Side-chain swaps in a minibinder against Dicer-like protein 2

The target was the RNase III domain of Dicer-like protein 2 from Aspergillus oryzae.

Target sequence: DGDLQRHLGYTFKNEDLLIEALTHPSCQHDQTTQSYQRLEFLGDAILDMVIVPIIFQYSNKISPGDMTLIKHAVVNANLLGFFCMEFSIEQDKTKVEKTPDGRFAVKSETQHVELWRFMRFNSLDLQTSRDAALDRHRRLRNKILTSLYHGPSYPWQSLSQLYADKFFSDIVESVLGAIYVDSG

Starting binder sequence: MSIFDEVFNIFPGGGIALFLLLIIGIVLVRAFGEKVNPKAFKKYVKEFKKAVKKVKDKSLKKKAKKGLKILEELDKELKKND

Co-folded model of the target and the binder:
């Protein structure tokens, strides 16, 4: 969890907030741990507060309708979900290896762990839906990234075909909400 | 005080904040590039670069530099259409 906070660029004072942000409502029978819903609600508002001023400042001659369309292109389940699945954490894993001469050496290797893997679920149906979405991500990933990074246009159709479950985008927002609460 | 400074005041999660700012920059160009002010986007990229320089964690900084290169290429793309 130190590696997750390091890659978020924020160290929590109350780590229970991070656990809450990563806890799906399917786990809500636990009286000591709340799910991400309240933090997601807050994070959605915070994300709007970030995005709208940027759109206003960095766009020319745009209508309020265009501003709405730009915001919708940024804050939608498929795009945020896509990037939730792209966000990876580097973890160093220490191994003890026996060398060919019979001695032991300590080795460090870097392991990539995706953000969604830290999410807590308690539903087989949700795990099945998650795995189907991850399969779609794997198939569509290169097409989506090529369109985003190299153009020519925003990949509306490919993102629609991703059909990322809402919980992928929800944890992006809930983590933002958790940082906001813990930092304030 | 820049808009980037205000973003980091709202939530000081430097890694995830930079990640979101990268996404926003990409969407602006790819979905609405003809409506983006090229001078303003150049400033956006400069502010992103300054934020990347402030990143202390080596692994996060490496990822942020990759994002910066993407935004710099988008900046070049917008200049060609100016």
């Amino acid at each position: 969890d130190g590696d997750l906070q390091r890659h978020l660029g924020y160290t929590f004072k109350n780590e229970d907030l991070l656990i809450e942000a990563l806890t799906h409502p399917s786990c809500q029978h636990d009286q000591t741990t709340q799910s991400y819903q309240r933090l997601e609600f807050l994070g959605d508002a915070i994300l709007d507060m970030v995005i709208v001023p940027i759109i206003f400042q960095y766009s020319n001659k745009i209508s309020p309708g265009d501003m709405t369309l730009i915001k919708h292109a940024v804050v939608n389940a498929n795009l945020l979900g896509f990037f939730c699945m792209e966000f990876s954490i580097e973890q160093d894993k220490t191994k003890v290896e026996k060398t060919p001469d019979g001695r032991f050496a300590v080795k460090s290797e870097t392991q990539h762990v995706e953000l969604w893997r830290f999410m807590r679920f308690n539903s087989l149906d949700l795990q099945t839906s998650r795995d189907a979405a991850l399969d779609r991500h794997r198939r569509l990933r290169n097409k989506i990234l090529t369109s985003l990074y190299h153009g020519p246009s925003y990949p509306w159709q490919s993102l629609s075909q991703l059909y990322a479950d809402k919980f992928f985008s929800d944890i992006v927002e809930s983590v933002l909400g958790a940082i906001y609460v813990d930092s304030g | 005080m820049s808009i980037f400074d205000e973003v980091f005041n709202i939530f000081p999660g430097g890694g995830i904040a930079l990640f979101l700012l990268l996404i926003i920059g990409i969407v602006l160009v790819r979905a609405f590039g003809e409506k983006v002010n090229p001078k303003a986007f150049k400033k956006y990229v400069k502010e992103f670069k300054k934020a990347v320089k402030k990143v202390k964690d080596k692994s996060l900084k490496k990822k942020a530099k990759k994002g910066l290169k993407i935004l710099e290429e988008l900046d070049k793309e917008l200049k060609k259409n100016d």

Every structure and every effect on binding described here came from computation, not from an experiment.

Trial 1. The binder took four swaps: Phe11 to Met, Gly13 to Ile, Ile23 to Trp and Lys63 to Glu. On the target, Phe11 had touched Ile46, Val50 and Leu176, Ile23 had touched Leu79 and Phe83, and Lys63 had hydrogen-bonded to the Ser88 backbone, while Gly13 made little contact. When these swaps went in, predicted affinity held, and the starting design remained the baseline. Trp23 added the target's Phe82, but Met11 lost its Ile46 and Glu63 sat near its like-charged Glu90. Gains and losses may have cancelled.

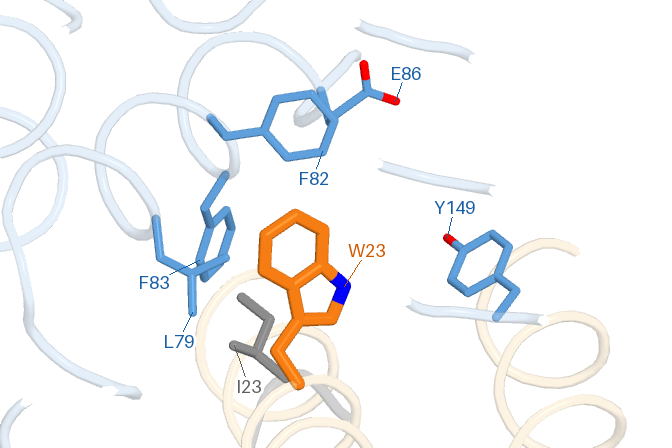
Binder Ile23 to Trp, with the old side chain gray, the new one orange, and target Leu79, Phe82, Phe83, Glu86 and Tyr149 blue. Only one of the repeated predictions is pictured each time, with dashes for its possible hydrogen bonds; the text counts only contacts that most of the models share.

Trial 2. Val27 to Leu lengthened a residue in the binder's second helix that lay against the target's Val74 and Tyr154. The variant lost predicted affinity and was dropped. Leu27 kept both partners and added the target's Ala73, but contacts elsewhere with target Ile51, Phe87 and Ile179 disappeared. The longer side chain may have nudged the helix out of a snug fit.

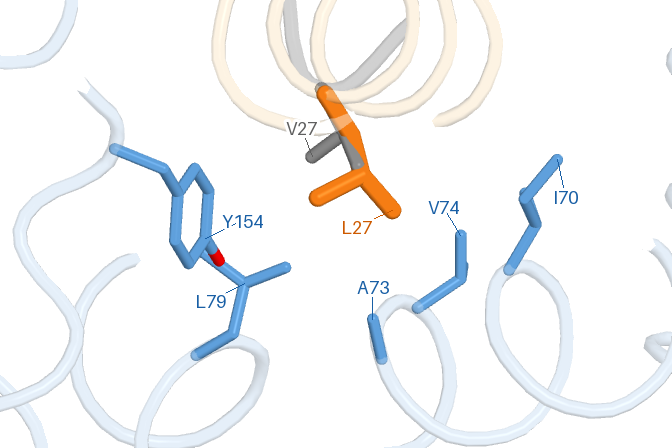
Binder Val27 to Leu, beside target Ala73, Val74 and Tyr154.

Trial 3. Leu20 to Ile and Ile23 to Leu came together in the second helix. Leu20 had rested on the target's Leu47 and Leu176, and Ile23 on its Leu79 and Phe83. In the model, the mutant looked like a slight improvement, and it became the baseline. Of those target partners, Ile20 kept Leu47 and Leu23 kept Phe83. Both swaps altered branching while preserving size and hydrophobicity, and the contacts did not explain the gain.

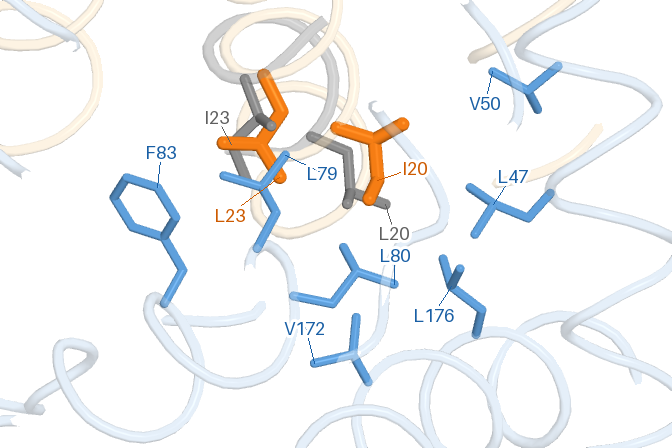
Binder Leu20 to Ile and Ile23 to Leu, among target Leu47, Leu79, Phe83 and Leu176.

Trial 4. Ile3 to Ala trimmed a first-helix residue that touched the target's Pro53, Ile54 and Gln57. Set against the baseline, the swap was predicted to match it and was not kept. Ala3 reached the same residues and added a hydrogen bond from its backbone to target Gln57, suggesting that bulk was unnecessary here.

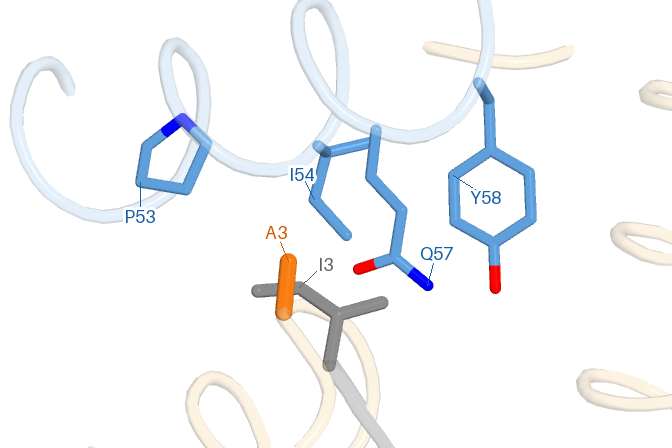
Binder Ile3 to Ala, facing target Pro53, Ile54, Gln57 and Tyr58.

Trial 5. Ile3 to Met was paired with Ile20 to Phe. Ile3 had met the target's Pro53, Ile54 and Gln57, and Ile20 its Leu47. If tested, the pair was expected to come out level with the baseline, which stayed in place. Met3 kept the same partners, while Phe20 also reached target Leu80 and Val172. Contacts with target Ile46 and Trp156 were lost elsewhere, perhaps offsetting what the ring added.

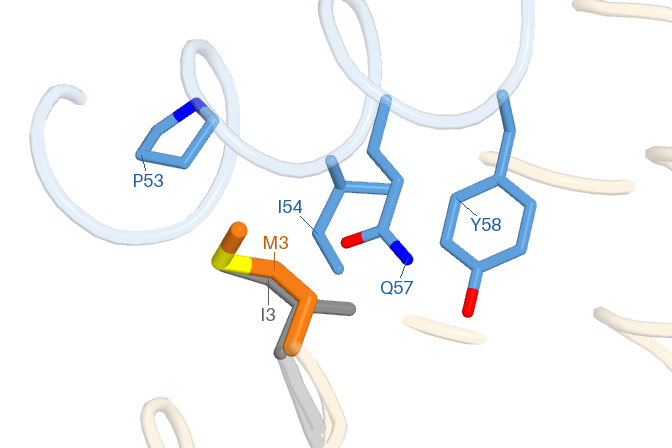
Binder Ile3 to Met, facing target Pro53, Ile54, Gln57 and Tyr58.

Trial 6. Arg30 to Ile changed a residue late in the second helix. The arginine had hydrogen-bonded to the target backbone at Ser147, Leu148 and Tyr149 and lain against its His150, Gly151 and Tyr154. With this swap in the binder, predicted affinity fell sharply, and the baseline stood. Ile30 touched only target Ser153 and Tyr154. Arginine can donate hydrogen bonds to exposed carbonyls where a target helix ends, and isoleucine cannot, which probably explained the loss in this setting.

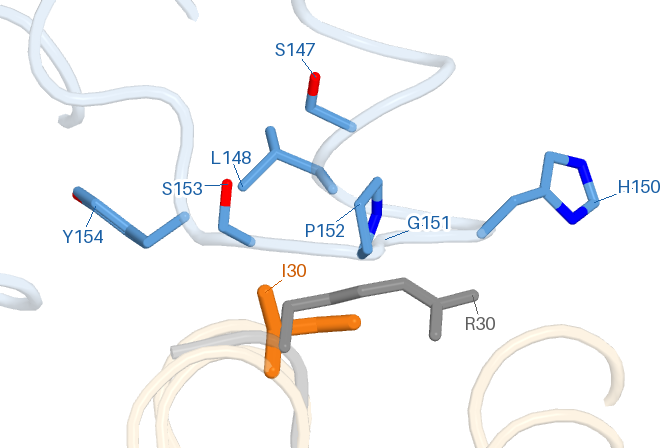
Binder Arg30 to Ile, near target Ser147, Leu148, Ser153 and Tyr154.

Trial 7. Lys35 to Phe replaced a binder loop residue that touched the target's Ile62 and formed a salt bridge with its Asp66. The variant gained predicted affinity and became the baseline. Phe35 lay against target Ile62, Asp66 and Ile70, and its backbone hydrogen-bonded to target Asn60. Salt bridges open to water are often worth little, so covering the isoleucines with a ring may have been a profitable trade.

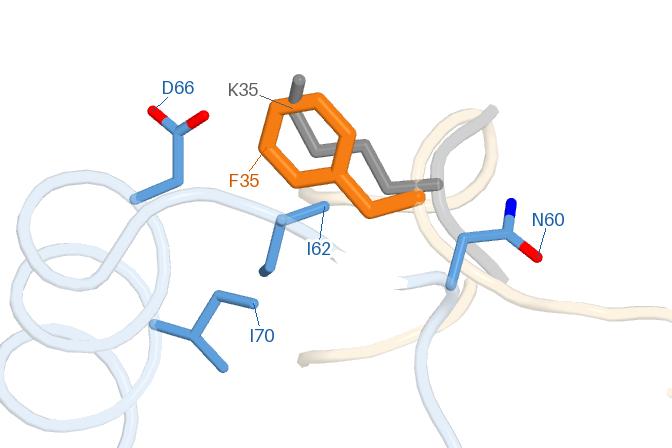
Binder Lys35 to Phe, with target Asn60, Ile62, Asp66 and Ile70.

Trial 8. Ile20 to Leu and Leu23 to Ile restored two starting residues, alongside Gly33 to Pro and Leu60 to Gln. On the target, Ile20 had touched Leu47 and Leu176, Leu23 had touched Phe83, and Leu60 had grazed Arg6, His7 and Gly9. Gly33 had no lasting partner. The mutant looked like an improvement in the prediction, and all four swaps entered the baseline. Gln60, in the fourth helix, hydrogen-bonded to the target backbone at Arg6 and His7, while the other three positions saw no change in partners. The amide may have helped, as may a loop stiffened by proline, but neither was tried alone.

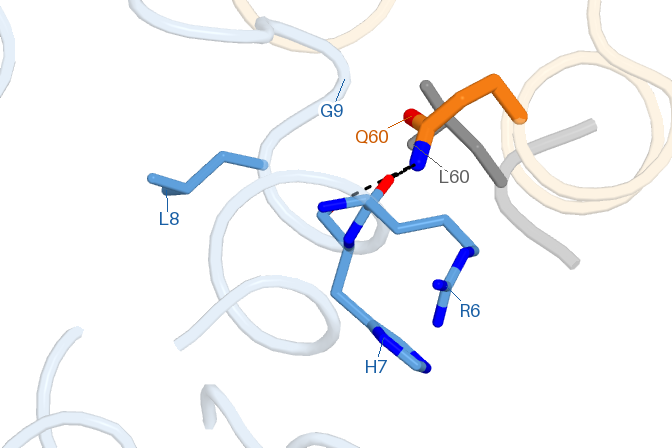
Binder Leu60 to Gln, alongside target Arg6, His7, Leu8 and Gly9.

Trial 9. The swaps were Phe4 to Thr, Phe19 to Leu, Glu34 to Leu and Tyr44 to Asn. Phe4 and Tyr44 had both leaned on the target's Tyr58, Tyr44 also on its Ile54, and Phe19 on its Phe83. The Glu34 backbone had hydrogen-bonded to target Asn60. This set was computed to underperform the baseline by a wide margin and was discarded. Thr4 and Leu34 had no lasting contacts, Leu19 only brushed target Phe87, and Asn44 hydrogen-bonded to target Tyr58. Lost aromatic packing was a plausible cause, though no single swap could be blamed.

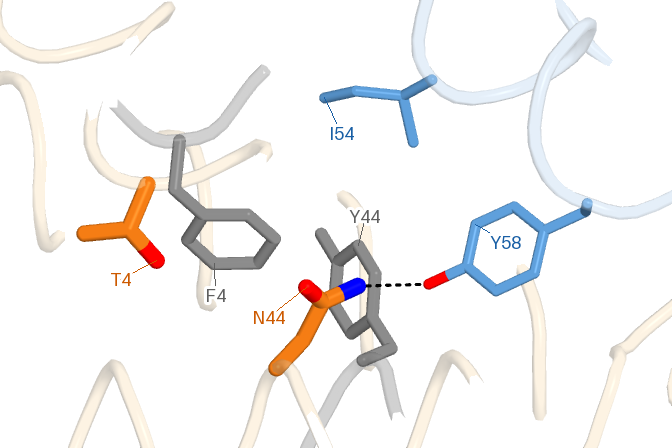
Binder Tyr44 to Asn and Phe4 to Thr, around target Ile54 and Tyr58.

Trial 10. Phe32 to Asn and Phe35 to Lys made the binder's loop more polar. Phe32 had contacted the target's Leu69, Ile70, Ala73 and Trp156, and Phe35 its Ile62, Asp66 and Ile70. In a test, the pair was expected to finish level with the baseline, so it was not adopted. Asn32 touched target Ile70 and hydrogen-bonded to its Ser59, while Lys35 kept only a backbone bond to its Asn60. The new bond may have compensated, but the contacts did not fully explain why so much packing could go.

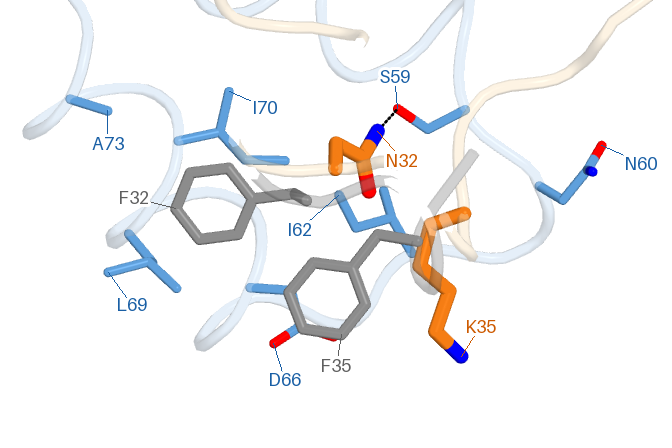
Binder Phe35 to Lys and Phe32 to Asn, among target Ser59, Asn60, Ile62, Asp66 and Ile70.

Trial 11. Arg30 to Ile was combined with Phe32 to Lys. Arg30 had bonded to the target backbone from Ser147 to His150, and Phe32 had sat among target Leu69, Ile70, Ala73 and Trp156. When both went into the binder, predicted affinity held, leaving the baseline unchanged. Ile30 touched target Ser153 and Tyr154, with a backbone hydrogen bond to the latter, and Lys32 touched only target Leu69. These contacts did not explain the contrast with trial 6. The cost of replacing the arginine apparently depended on the surrounding sequence.

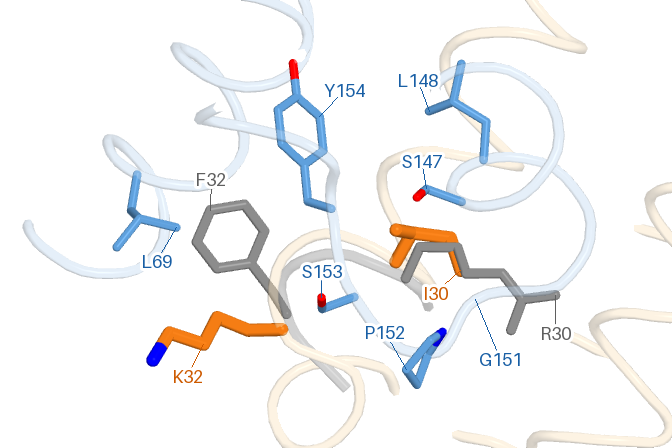
Binder Arg30 to Ile and Phe32 to Lys, with target Leu69, Ser147, Leu148, Ser153 and Tyr154.

Trial 12. This trial joined Phe19 to Leu, Ile23 to Gln, Val36 to Ser and Ile70 to Leu. Phe19 and Ile23 had shared the target's Phe83, Val36 had skimmed its Tyr58 and Asn60, and the binder's Ile70 had touched target Tyr149. The variant lost modelled affinity and was set aside. Leu19 and Leu70 kept their partners, and Ser36 stayed marginal. Gln23 hydrogen-bonded to the target's Val74 backbone while lying against its Leu79 and Phe83. Burying an amide there may have cost more than the bond repaid, although the other swaps could have contributed.

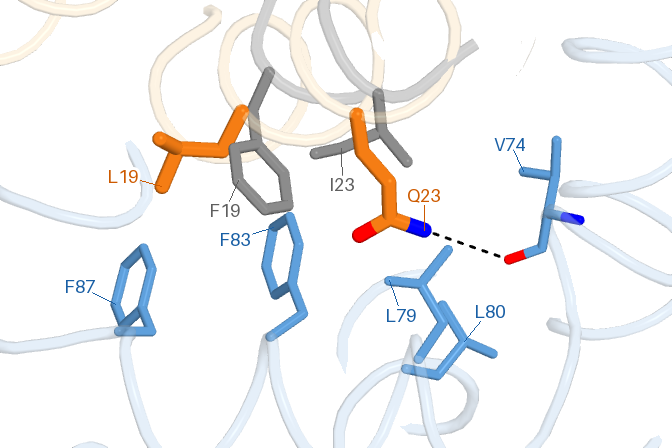
Binder Ile23 to Gln and Phe19 to Leu, near target Val74, Leu79, Phe83 and Phe87.

Trial 13. Arg30 to Ile came with Phe35 to Arg. Arg30 had engaged the target backbone from Ser147 to His150, and Phe35 had covered target Ile62, Asp66 and Ile70. As modelled, the mutant looked like a step backward and was not kept. Arg35 formed a salt bridge with target Asp66 and retained both isoleucine contacts, but Ile30 met only target Tyr154. The new charge pair seemingly did not make up for the missing hydrogen bonds.

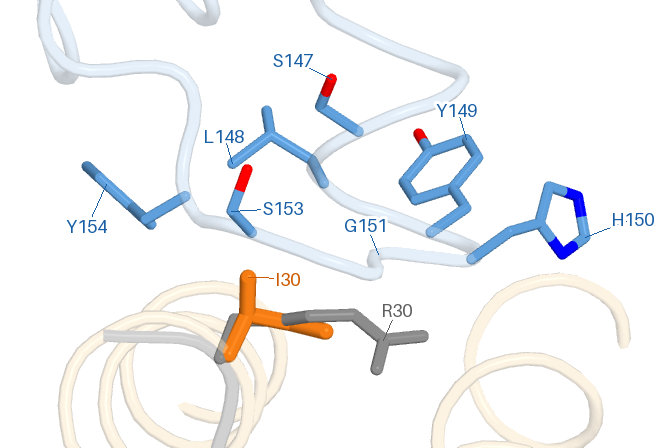
Binder Arg30 to Ile, beside target Ser147, Leu148, Tyr149, His150 and Tyr154.

Trial 14. Phe32 to Trp enlarged the binder ring that sat among the target's Leu69, Ile70, Ala73 and Trp156. The swap was predicted to underperform the baseline, so Phe32 stayed. Trp32 kept all of those partners but Ala73. Nearby, binder Leu28 lost target Ile70 and binder Ala31 lost target Trp156. Since slimmer residues had been tolerated here in combinations, crowding by the larger ring seemed the likely problem.

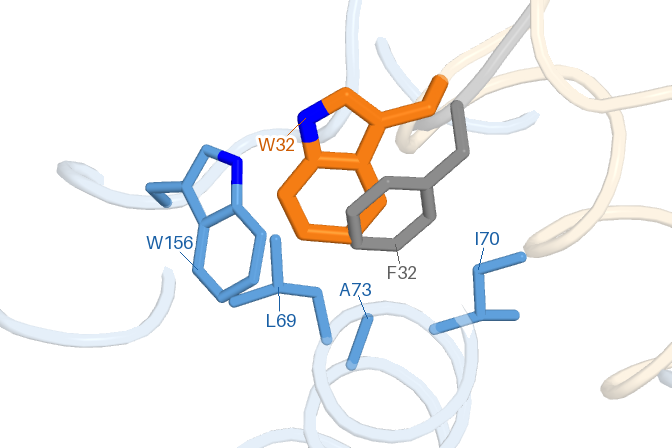
Binder Phe32 to Trp, among target Leu69, Ile70, Ala73 and Trp156.

Trial 15. Leu28 to Val accompanied Asn37 to Leu. Leu28, in the second helix, had touched the target's Ile70, and the loop backbone at Asn37 had hydrogen-bonded to its Asn60. If tested, the pair was expected to come out behind the baseline, though with some doubt, and it was passed over. Val28 scarcely reached target Ile70. Leu37 rested on target Asn60 without the hydrogen bond, and binder Glu34 and Phe35 also lost backbone bonds to that residue. Shorter reach or a shifted loop could have been responsible.

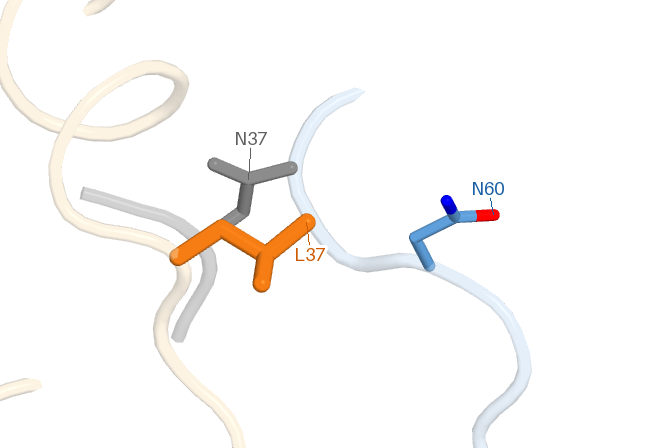
Binder Asn37 to Leu, next to target Asn60.

Trial 16. The binder received Ile10 to Thr, Gly13 to Asn, Ile23 to Phe and Lys63 to His. Ile10 had contacted the target's Met49 and Tyr180, and Ile23 its Phe83, while Gly13 and Lys63 had only grazed the target. With these in place, predicted affinity fell, and the baseline was retained. Thr10 touched target Tyr10 instead, Phe23 added target Leu79 and Phe82, and Asn13 and His63 made little or no contact. Binder Ile3 and Val7 also lost partners, hinting that the first helix had moved, though the cause was not isolated.

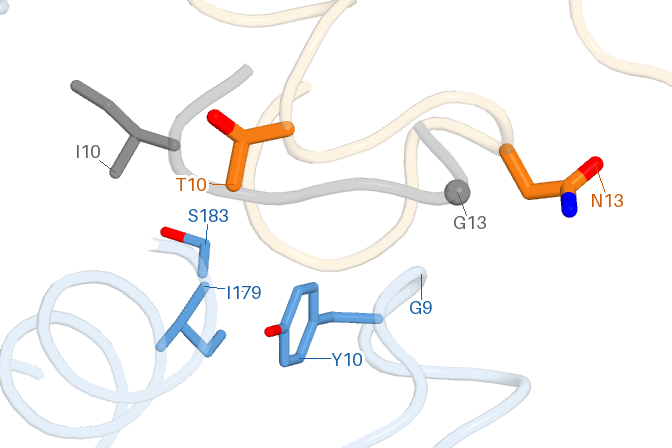
Binder Ile10 to Thr and Gly13 to Asn, with the old binder laid onto the new pose, near target Gly9, Tyr10, Ile179 and Ser183.

Trial 17. Ile10 to Tyr was tried with Arg30 to Gly. Ile10 had lain against the target's Met49 and Tyr180, and Arg30 had bonded to its backbone from Ser147 to His150. The variant lost computed affinity and went no further. The binder's new Tyr10 touched target Ile46 and Tyr180, while Gly30 hardly reached the arginine's former partners. Glycine has no side chain to bond with and tends to loosen helices, making it the likelier, though unproven, cause.

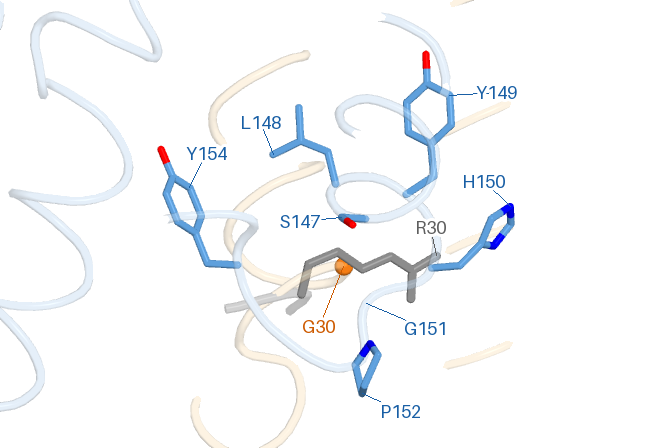
Binder Arg30 to Gly, facing target Ser147 through Pro152 and Tyr154.

Trial 18. Arg30 to Ile was paired with Val36 to Thr. Arg30 had held the target backbone from Ser147 to His150, and Val36 had lightly brushed target Tyr58 and Asn60. In the prediction, the mutant looked like a large step backward, and it was dropped. Thr36 hydrogen-bonded to target Tyr58, but Ile30 kept only target Tyr154, which binder Val27 no longer touched. Losing the arginine's hydrogen bonds probably dominated, as in trial 6.

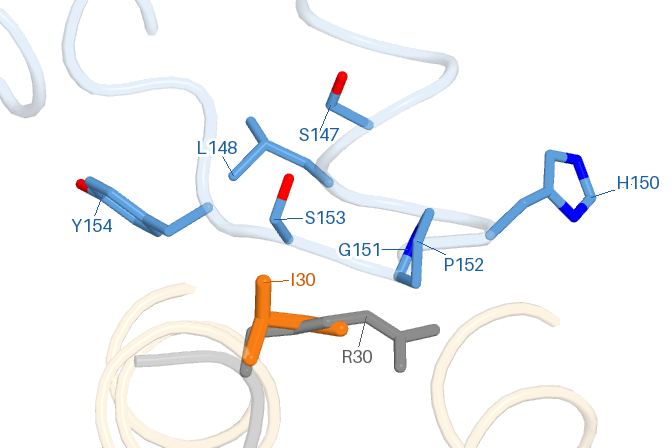
Binder Arg30 to Ile, with target Ser147, Leu148, His150, Gly151 and Tyr154.

The best design overall was the baseline set in trial 8, predicted to bind far better than the start and with a confidently modelled interface. Because the trial 3 swaps had been reversed, it differed from the start only by Gly33 to Pro, Lys35 to Phe and Leu60 to Gln.

Final binder sequence: MSIFDEVFNIFPGGGIALFLLLIIGIVLVRAFPEFVNPKAFKKYVKEFKKAVKKVKDKSQKKKAKKGLKILEELDKELKKND

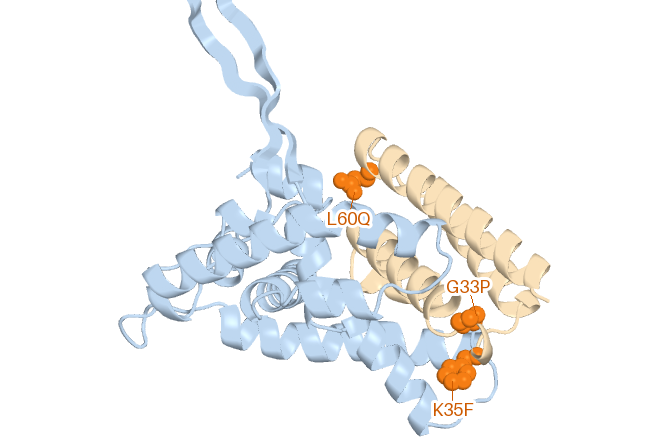
The whole final complex, with the target pale blue, the binder pale orange and the side chains that differ from the start as orange spheres.

For this target, the predictions favored a broad hydrophobic face, supported by polar side chains that reached the target's backbone. Binder Arg30 was the clearest example, since its replacement lowered predicted affinity in every case except the pairing with Lys32. Phe was preferred to Lys at binder position 35, against target Ile62 and Ile70, although Lys was tolerated alongside Asn32. Binder Gln60, bonded to target Arg6 and His7, and Pro33 were favored as part of a set.

Along the binder's second helix, the models favored Val at 27 and accepted Leu or Ile at 20 and 23, where aromatic rings brought no net gain in the combinations tried. Position 3 tolerated different sizes. Evidence from grouped swaps supported keeping binder Phe4, Phe19 and Tyr44 aromatic and Ile10 aliphatic, and more tentatively keeping Leu28 and the loop's backbone bonds to target Asn60. The predictions argued against extra bulk at binder positions 27 and 32 and, less directly, against a polar residue at 23. A new contact at a swapped position often brought no predicted benefit when contacts elsewhere were lost with it.